# Designing a minibinder against a bacterial phosphohydrolase

The site on this bacterial phosphohydrolase poses a problem of mixed chemistry. Its largely helical surface exposes aromatic and aliphatic side chains among acidic and basic ones, so a binder has to cover nonpolar patches while leaving nearby charges solvated or paired.

Target sequence: MRAAVERLWPELEWIENHELREQVTQTWMKAFEASPLDPSDLDEIPFTLLVPDCPATFMEHKRCVVHIARPAAQAMQQFLGKSLEIDLDVVIAGAILADVGKLLEYEKVDGKVVQSERGKSLRHPFTGVALAMSCGVPEQVCHIIAAHACEGDLVKRSTEATIVHHADFMSYLPFKNLAA

Starting minibinder, 94 residues: MTLEERKEEFKRLLTLFADRYEANLKAGKSPAEAFEEAFAETLREIENAPDPEKLKKIFEFSFPSRATDAGLARYTPEELLEEARIYARVLFLN

Structure prediction before any mutation:
Amino acid sequence: MRAAVERLWPELEWIENHELREQVTQTWMKAFEASPLDPSDLDEIPFTLLVPDCPATFMEHKRCVVHIARPAAQAMQQFLGKSLEIDLDVVIAGAILADVGKLLEYEKVDGKVVQSERGKSLRHPFTGVALAMSCGVPEQVCHIIAAHACEGDLVKRSTEATIVHHADFMSYLPFKNLAA
Amino acid sequence: MTLEERKEEFKRLLTLFADRYEANLKAGKSPAEAFEEAFAETLREIENAPDPEKLKKIFEFSFPSRATDAGLARYTPEELLEEARIYARVLFLN
Repeated sequence: MRAAVERLWPELEWIENHELREQVTQTWMKAFEASPLDPSDLDEIPFTLLVPDCPATFMEHKRCVVHIARPAAQAMQQFLGKSLEIDLDVVIAGAILADVGKLLEYEKVDGKVVQSERGKSLRHPFTGVALAMSCGVPEQVCHIIAAHACEGDLVKRSTEATIVHHADFMSYLPFKNLAA
Repeated sequence: MTLEERKEEFKRLLTLFADRYEANLKAGKSPAEAFEEAFAETLREIENAPDPEKLKKIFEFSFPSRATDAGLARYTPEELLEEARIYARVLFLN
């Protein structure tokens, strides 16, 4: 399982804090243990069920989000760093973990991806925080998981959560708009 | 309502939900029935709060109104309640 998670997420090496990197890796491993999905399924399934016949896969979208969030955080550090505190490890870890709870929202039935019964009851920010906290992931990273989607619109997002939220929606909304 | 007041109200509402869910389970209701009744009662309590629209949205996004026995089967009642308390804390961290 570890080797499969590390193959899915080359960006784990971008997390400089080795304890945090291990906690993020363990969270993904624990998610696969609790999921009917295999690591290989994440290269095939759509990243969202909210867009019918979505052409982008889970890993295409999720890796894109990390690759948007990291340079965005670096740019903000460069130009706004004296006014904003930004922890790059928190941004990267949060972006990698943001949708981990989706492993509990999906299942395969007759080769098709559908929403699981748990996914009908509990959204991935909730289940993702539960997975991450059980692996010792720091609260600043768990906040990103909790707040990256629409739930975060009604609270004060951290700077890191704001970056991940917009990276996620920047790569999601074009697909939503094309389907409209 | 201020951000601090909204945090305290959500914490209170989550505690209410947790207490009702546990009571419903102890009364012999199924996990889905226990969840749905506690959820509905909490939504009614939100209607009496001083800015119910924002509280209602965050509660609904965190706890969908549709629960199934299969959907809740991966959680013990204690795990769900504790995770809900942790979730509320980290969501309102700032």

All structures and binding effects described here are computed, and none has been measured. Each variant is made from, and compared with, the best design so far, called the reference. Replacements are always in the binder.

## F61S + R89V + V90W

Predicted binding is far weaker, and the variant has no reliable docking position. In the reference, binder Phe61 lies against target Glu151, binder Arg89 forms a salt bridge with target Glu139, and binder Val90 rests on target Val129, Glu139 and Cys142. Lost aromatic surface, a lost charge pair and crowding by tryptophan could each contribute. The starting design remains the reference.

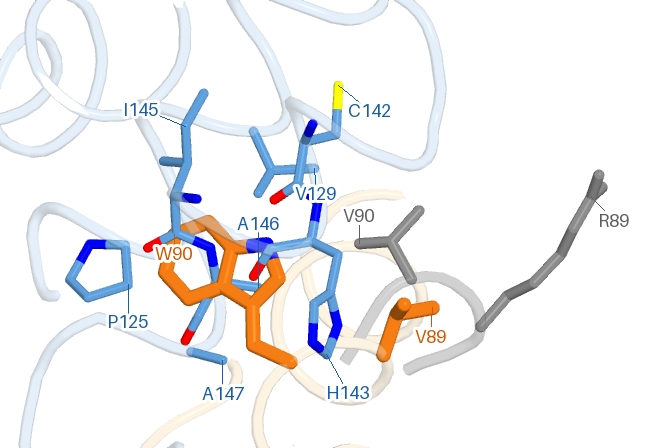
V90W and R89V laid onto the earlier pose near target Val129, Cys142 and His143, with old side chains gray, new ones orange and target residues blue. Each close-up shows one of several predicted models, with close polar atoms joined by dashes; only those that persist from model to model count as bonds in the text.

## T68E

The predicted effect is negative, and the replacement is dropped. Binder Thr68 hydrogen-bonds to target Glu117 and, through a backbone interaction, to Ser121. Glutamate would exchange a hydroxyl donor for a negative charge beside an acid. That is a plausible cost, although the new pose is too uncertain to confirm it.

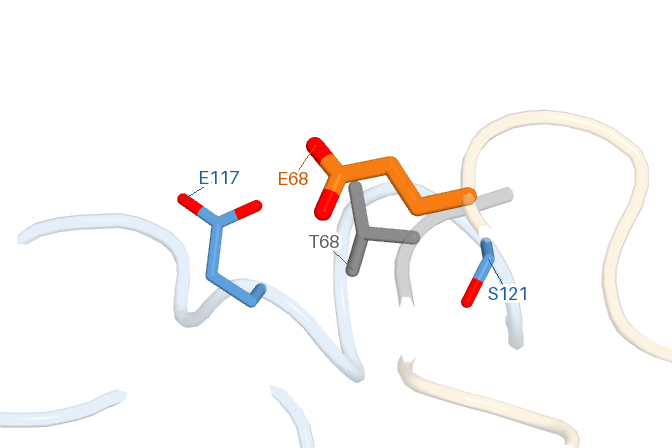
T68E with target Glu117 and Ser121.

## L3F + A70E

This variant is superior by the score and becomes the reference. Binder Leu3 touches target Lys156, while the broader phenylalanine also reaches Val155. Binder Glu70 keeps the alanine's contact with target Glu117 but brings like charges together. Added nonpolar coverage may outweigh that repulsion, though neither replacement is tested alone.

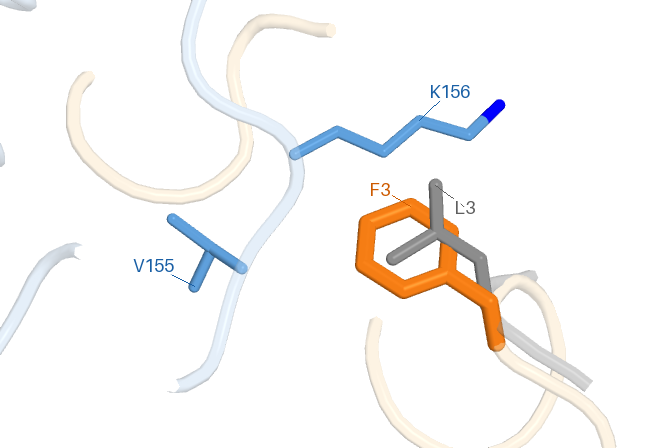
L3F with target Val155 and Lys156.

## L72F + Y87M

The pair is predicted to destabilize the complex severely and is discarded. In the reference, binder Leu72 touches target Ser121, and binder Tyr87 sits against target Pro125, Phe126 and Ala146. Methionine is hydrophobic but lacks a flat ring, and phenylalanine at 72 needs more room. With no dependable pose, these possible costs cannot be separated.

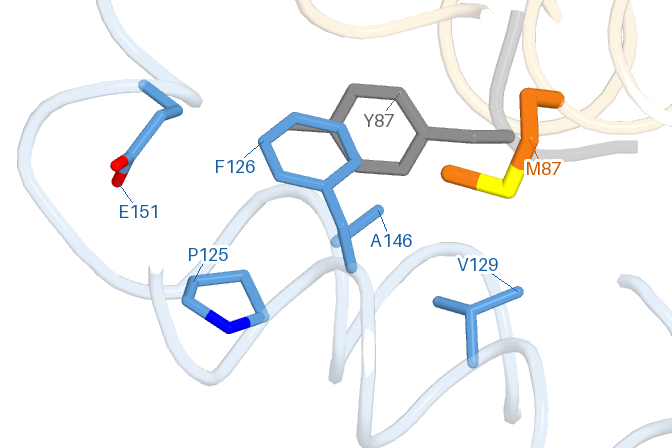
Y87M with target Pro125, Phe126, Val129, Ala146 and Glu151.

## F10Q + E83A + Y87G

By the score, this variant is far inferior, and its placement is unresolved. Binder Phe10 has no persistent target contact in the reference, so glutamine there might act through the binder's fold. The other replacements shorten binder Glu83, which touches target Phe126 and Ala130, and remove the Tyr87 ring from the same patch. The reference is unchanged.

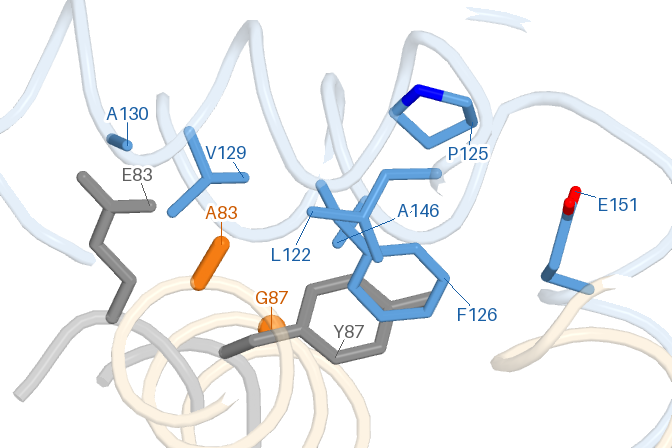
Y87G and E83A with target residues including Pro125, Phe126, Ala130 and Ala146.

## F61Y + R89Y

The predicted effect is strongly negative, with no trustworthy pose, and neither tyrosine is kept. Binder Phe61 lies on target Cys150, Glu151 and Leu154 in the reference, where an added hydroxyl might lack space or a partner. Tyrosine at 89 cannot reproduce the salt bridge to target Glu139. Either change could account for the loss.

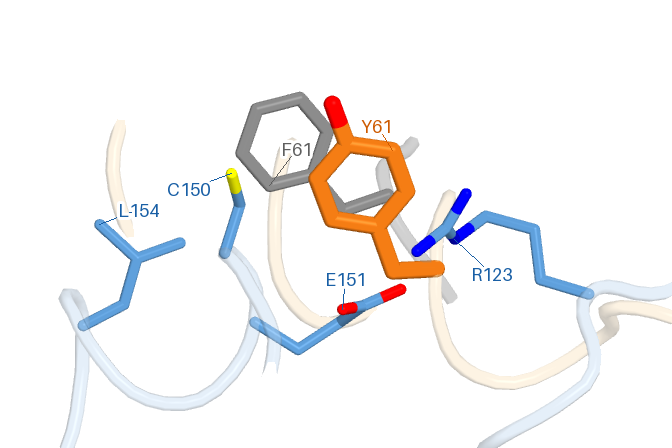
F61Y laid onto the earlier pose, with target Arg123, Cys150, Glu151 and Leu154.

## F61M + V90Y

Predicted binding is again much weaker, so the reference stands. Methionine removes the ring at binder position 61. Tyrosine adds one where the compact Val90 fits against target Val129, Cys142 and His143, with a backbone hydrogen bond to His143. The variant cannot be placed confidently, but its resemblance to the V90W variant suggests limited room at 90.

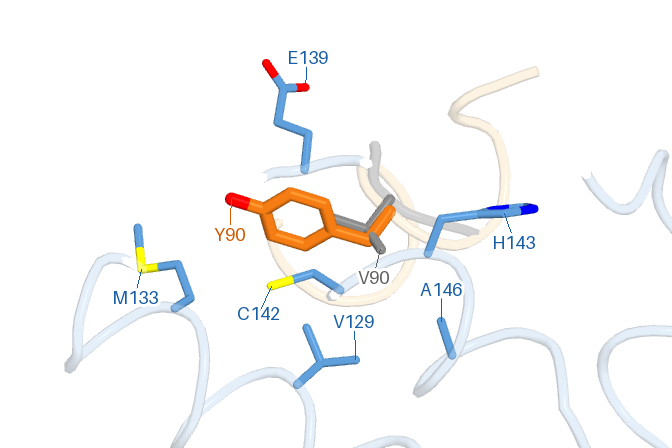
V90Y with target Val129, Met133, Glu139, Cys142, His143 and Ala146.

## Y87G

Alone, this replacement is inferior by the score and is set aside. The tyrosine's packing on target Pro125, Phe126 and Ala146 gives way to faint glycine contacts with Val129 and Ala146. Binder Phe61 gains target Pro125 but leaves Leu154, and binder Leu80 loses target Phe126. The ring appears both to fill this space and to position its neighbours, and glycine may also loosen the helix.

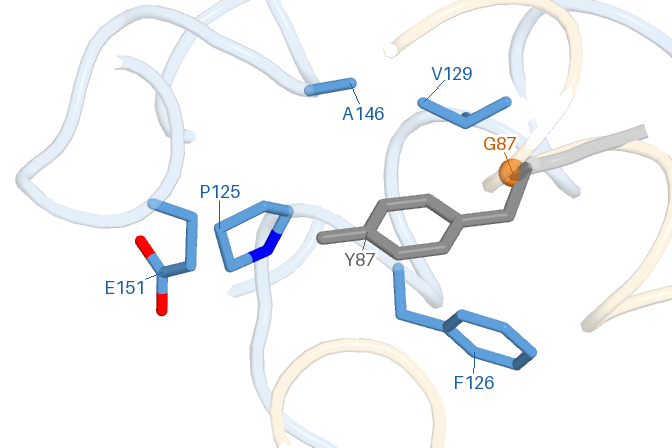
Y87G with target Pro125, Phe126, Val129, Ala146 and Glu151.

## T68Y + V90P

A large destabilization of the complex is predicted, and both replacements are rejected. Tyrosine is probably too long to reproduce the hydrogen bond from binder Thr68 to target Glu117. Proline may distort the binder's last helix just where its backbone bonds to target His143. No convincing pose is available to distinguish these explanations.

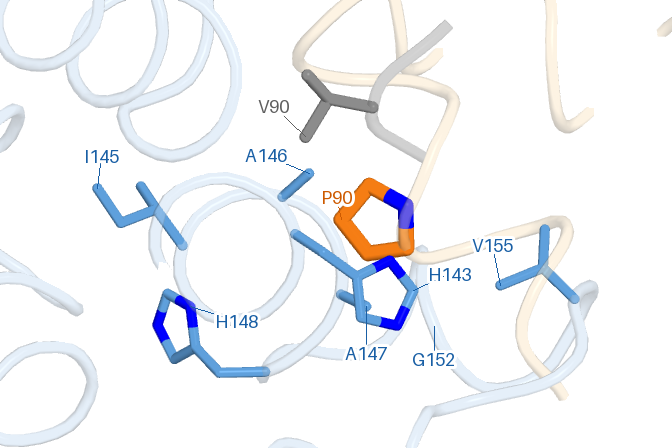
V90P laid onto the earlier pose, with target residues including His143, Ala146 and Ala147.

## E8R

Predicted binding is essentially unchanged, and the reference keeps its glutamate. Neither side chain at binder position 8 makes lasting contact with the target, which probably explains why reversing the charge matters so little. Elsewhere, binder Lys57 loses target Leu154 without evident cost.

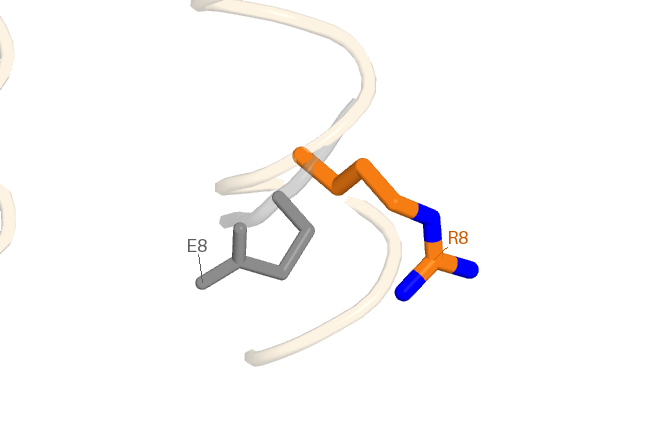
E8R, with no target residue close enough to be drawn.

## R66G + A84L + I86L

The predicted effect is positive, and all three replacements enter the reference. Binder Arg66 lies near the like charge of target Lys120; glycine removes that pairing and only grazes Ser121. Binder Leu84 keeps the alanine's contact with target Phe126 while offering more nonpolar surface. Binder Leu86 touches target Met133 more lightly than isoleucine does.

Contacts also shift around target Leu154, which gains binder Phe3, Arg6 and Phe10 and loses Lys57 and Phe61. Binder Phe3 also leaves target Lys156. Charge relief and repacking are both plausible causes, but no single replacement can take the credit.

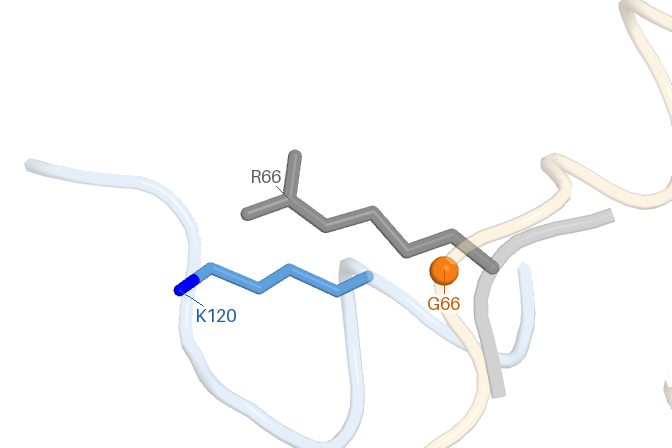
R66G with target Lys120.

## S62K + Y75L

This variant is predicted to bind more weakly and is not retained. Binder Ser62 hydrogen-bonds to target Glu151, whereas lysine merely brushes Ser121 and Arg123. Binder Tyr75 rests on target Leu122, whereas leucine only skims it and Arg118.

Binder Phe3, Arg6 and Lys54 also leave target Leu154. The gains, among them a backbone hydrogen bond between binder Phe61 and target Arg123, apparently do not compensate.

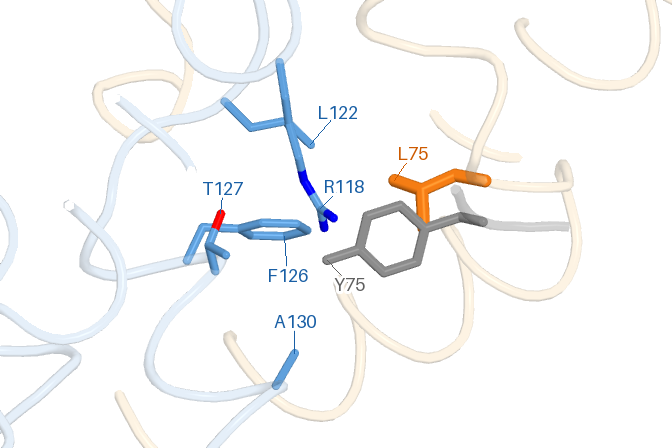
Y75L with target Arg118, Leu122, Phe126, Thr127 and Ala130.

## L91P

Proline here is predicted to destabilize the complex greatly, and leucine stays. Binder Leu91 covers target Ala146, Ala147 and Val155, a nonpolar patch well suited to a branched hydrocarbon. The variant has no reliable pose. Proline probably both shortens the reach to this patch and disrupts the helix.

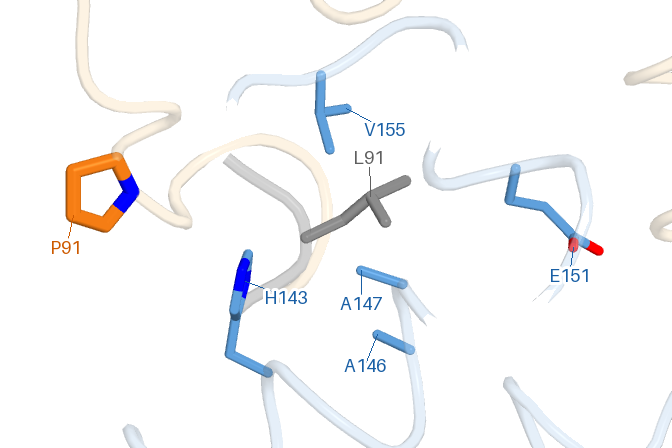
L91P laid onto the earlier pose, with target His143, Ala146, Ala147, Glu151 and Val155.

## L93T

The predicted effect is neutral, so the reference is retained. Binder Leu93 touches target Glu139 and His143, while threonine keeps only His143. Binder Leu86 meanwhile gains target Val129. This position near the chain's end seems able to accept a smaller, more polar side chain.

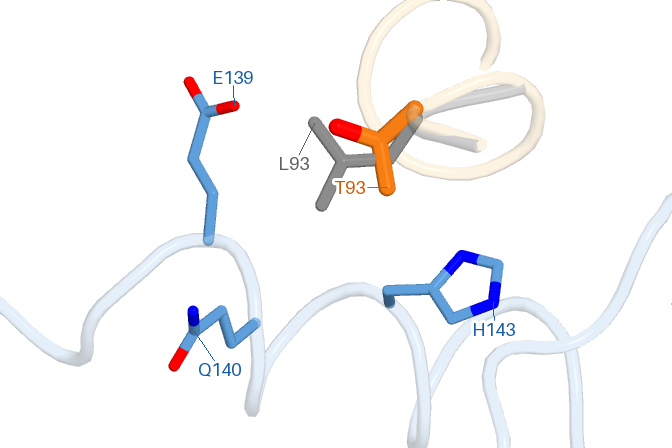
L93T with target Glu139, Gln140 and His143.

## A67S + Y87D

The variant is markedly inferior by the score, lacks a credible pose and is discarded. Binder Ala67 has only marginal contact with target Ser121, and serine is a modest change. Aspartate at 87 would put a short, charged group against target Pro125, Phe126 and Ala146. It is the likelier cause, since removing this ring alone is already unfavorable.

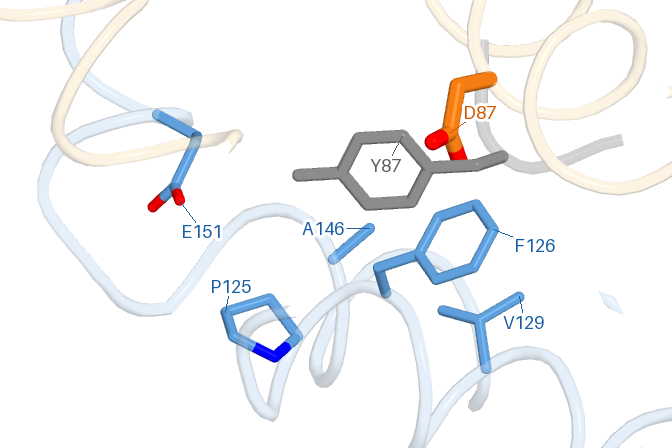
Y87D laid onto the earlier pose, with target Pro125, Phe126, Val129, Ala146 and Glu151.

## R74H + R89K + L91R

Predicted binding is far weaker, with no settled pose, and none of these replacements is kept. Histidine could ease the repulsion between binder Arg74 and target Arg118. Lysine at 89 preserves the charge facing target Glu139, though with different geometry. Arginine at 91 brings a charge to the nonpolar patch that leucine covers, making it the main suspect, but its effect is not isolated.

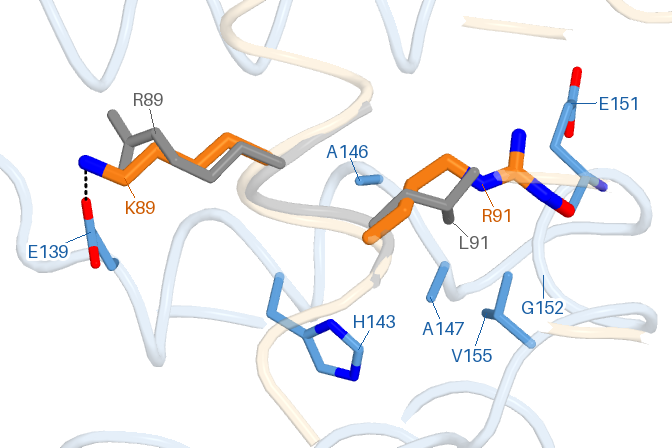
L91R and R89K with target residues including Glu139, Ala146, Ala147 and Val155.

## E83A

This replacement is predicted to stabilize the complex and is adopted. Binder Glu83 touches target Phe126 and Ala130, while alanine touches only Phe126. The benefit probably comes from removing a carboxylate from nonpolar surroundings, helped by alanine's preference for helices. Its earlier appearance with F10Q + Y87G shows how a combination can conceal a useful replacement.

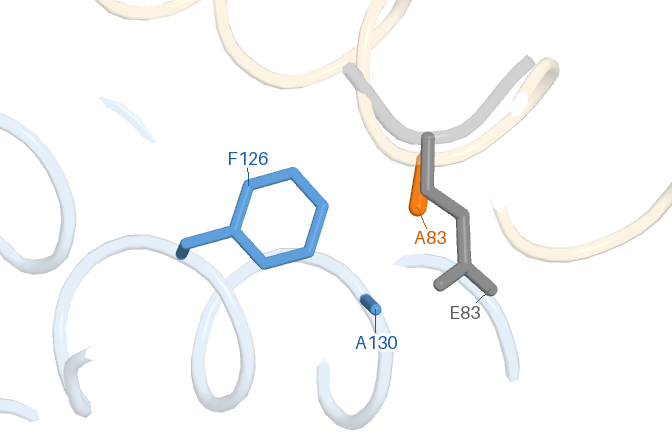
E83A with target Phe126 and Ala130.

## What the predictions favor

The best design carries L3F + R66G + A70E + E83A + A84L + I86L. It is far superior to the start by the score, and its interface is modelled with confidence.

Final sequence: MTFEERKEEFKRLLTLFADRYEANLKAGKSPAEAFEEAFAETLREIENAPDPEKLKKIFEFSFPSGATDEGLARYTPEELLEALRLYARVLFLN

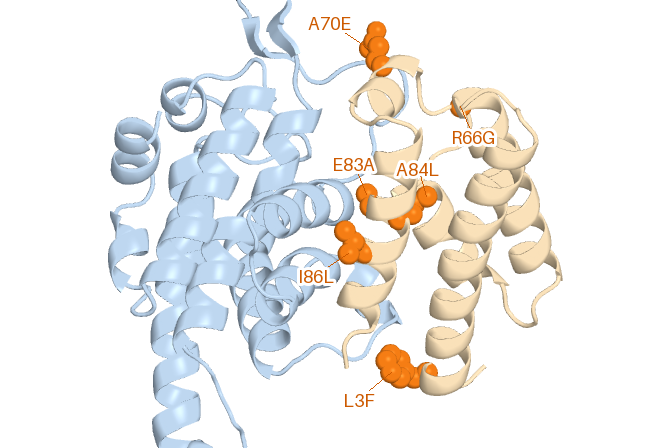
The final complex, with the target pale blue, the binder pale orange and side chains that differ from the start as orange spheres.

The predictions favor nonpolar coverage around target Phe126, supplied by binder Phe63, Tyr75, Leu80, Ala83, Leu84 and Tyr87. The firmest evidence, from single replacements, supports Tyr87, alanine over glutamate at 83, and Leu91 against target Ala146, Ala147 and Val155. Binder Phe3, Phe10 and Ile58 extend the nonpolar coverage to target Leu154.

A ring at binder position 61, a compact valine at 90 and an arginine at 89 paired with target Glu139 also appear worth keeping, although they are changed only in combinations. Position 68 prefers threonine to glutamate, while positions 8 and 93 tolerate the replacements tried. The predictions argue against proline in the last helix, bulky rings at 90, loss of the ring at 87, and charged side chains on the target's nonpolar patches.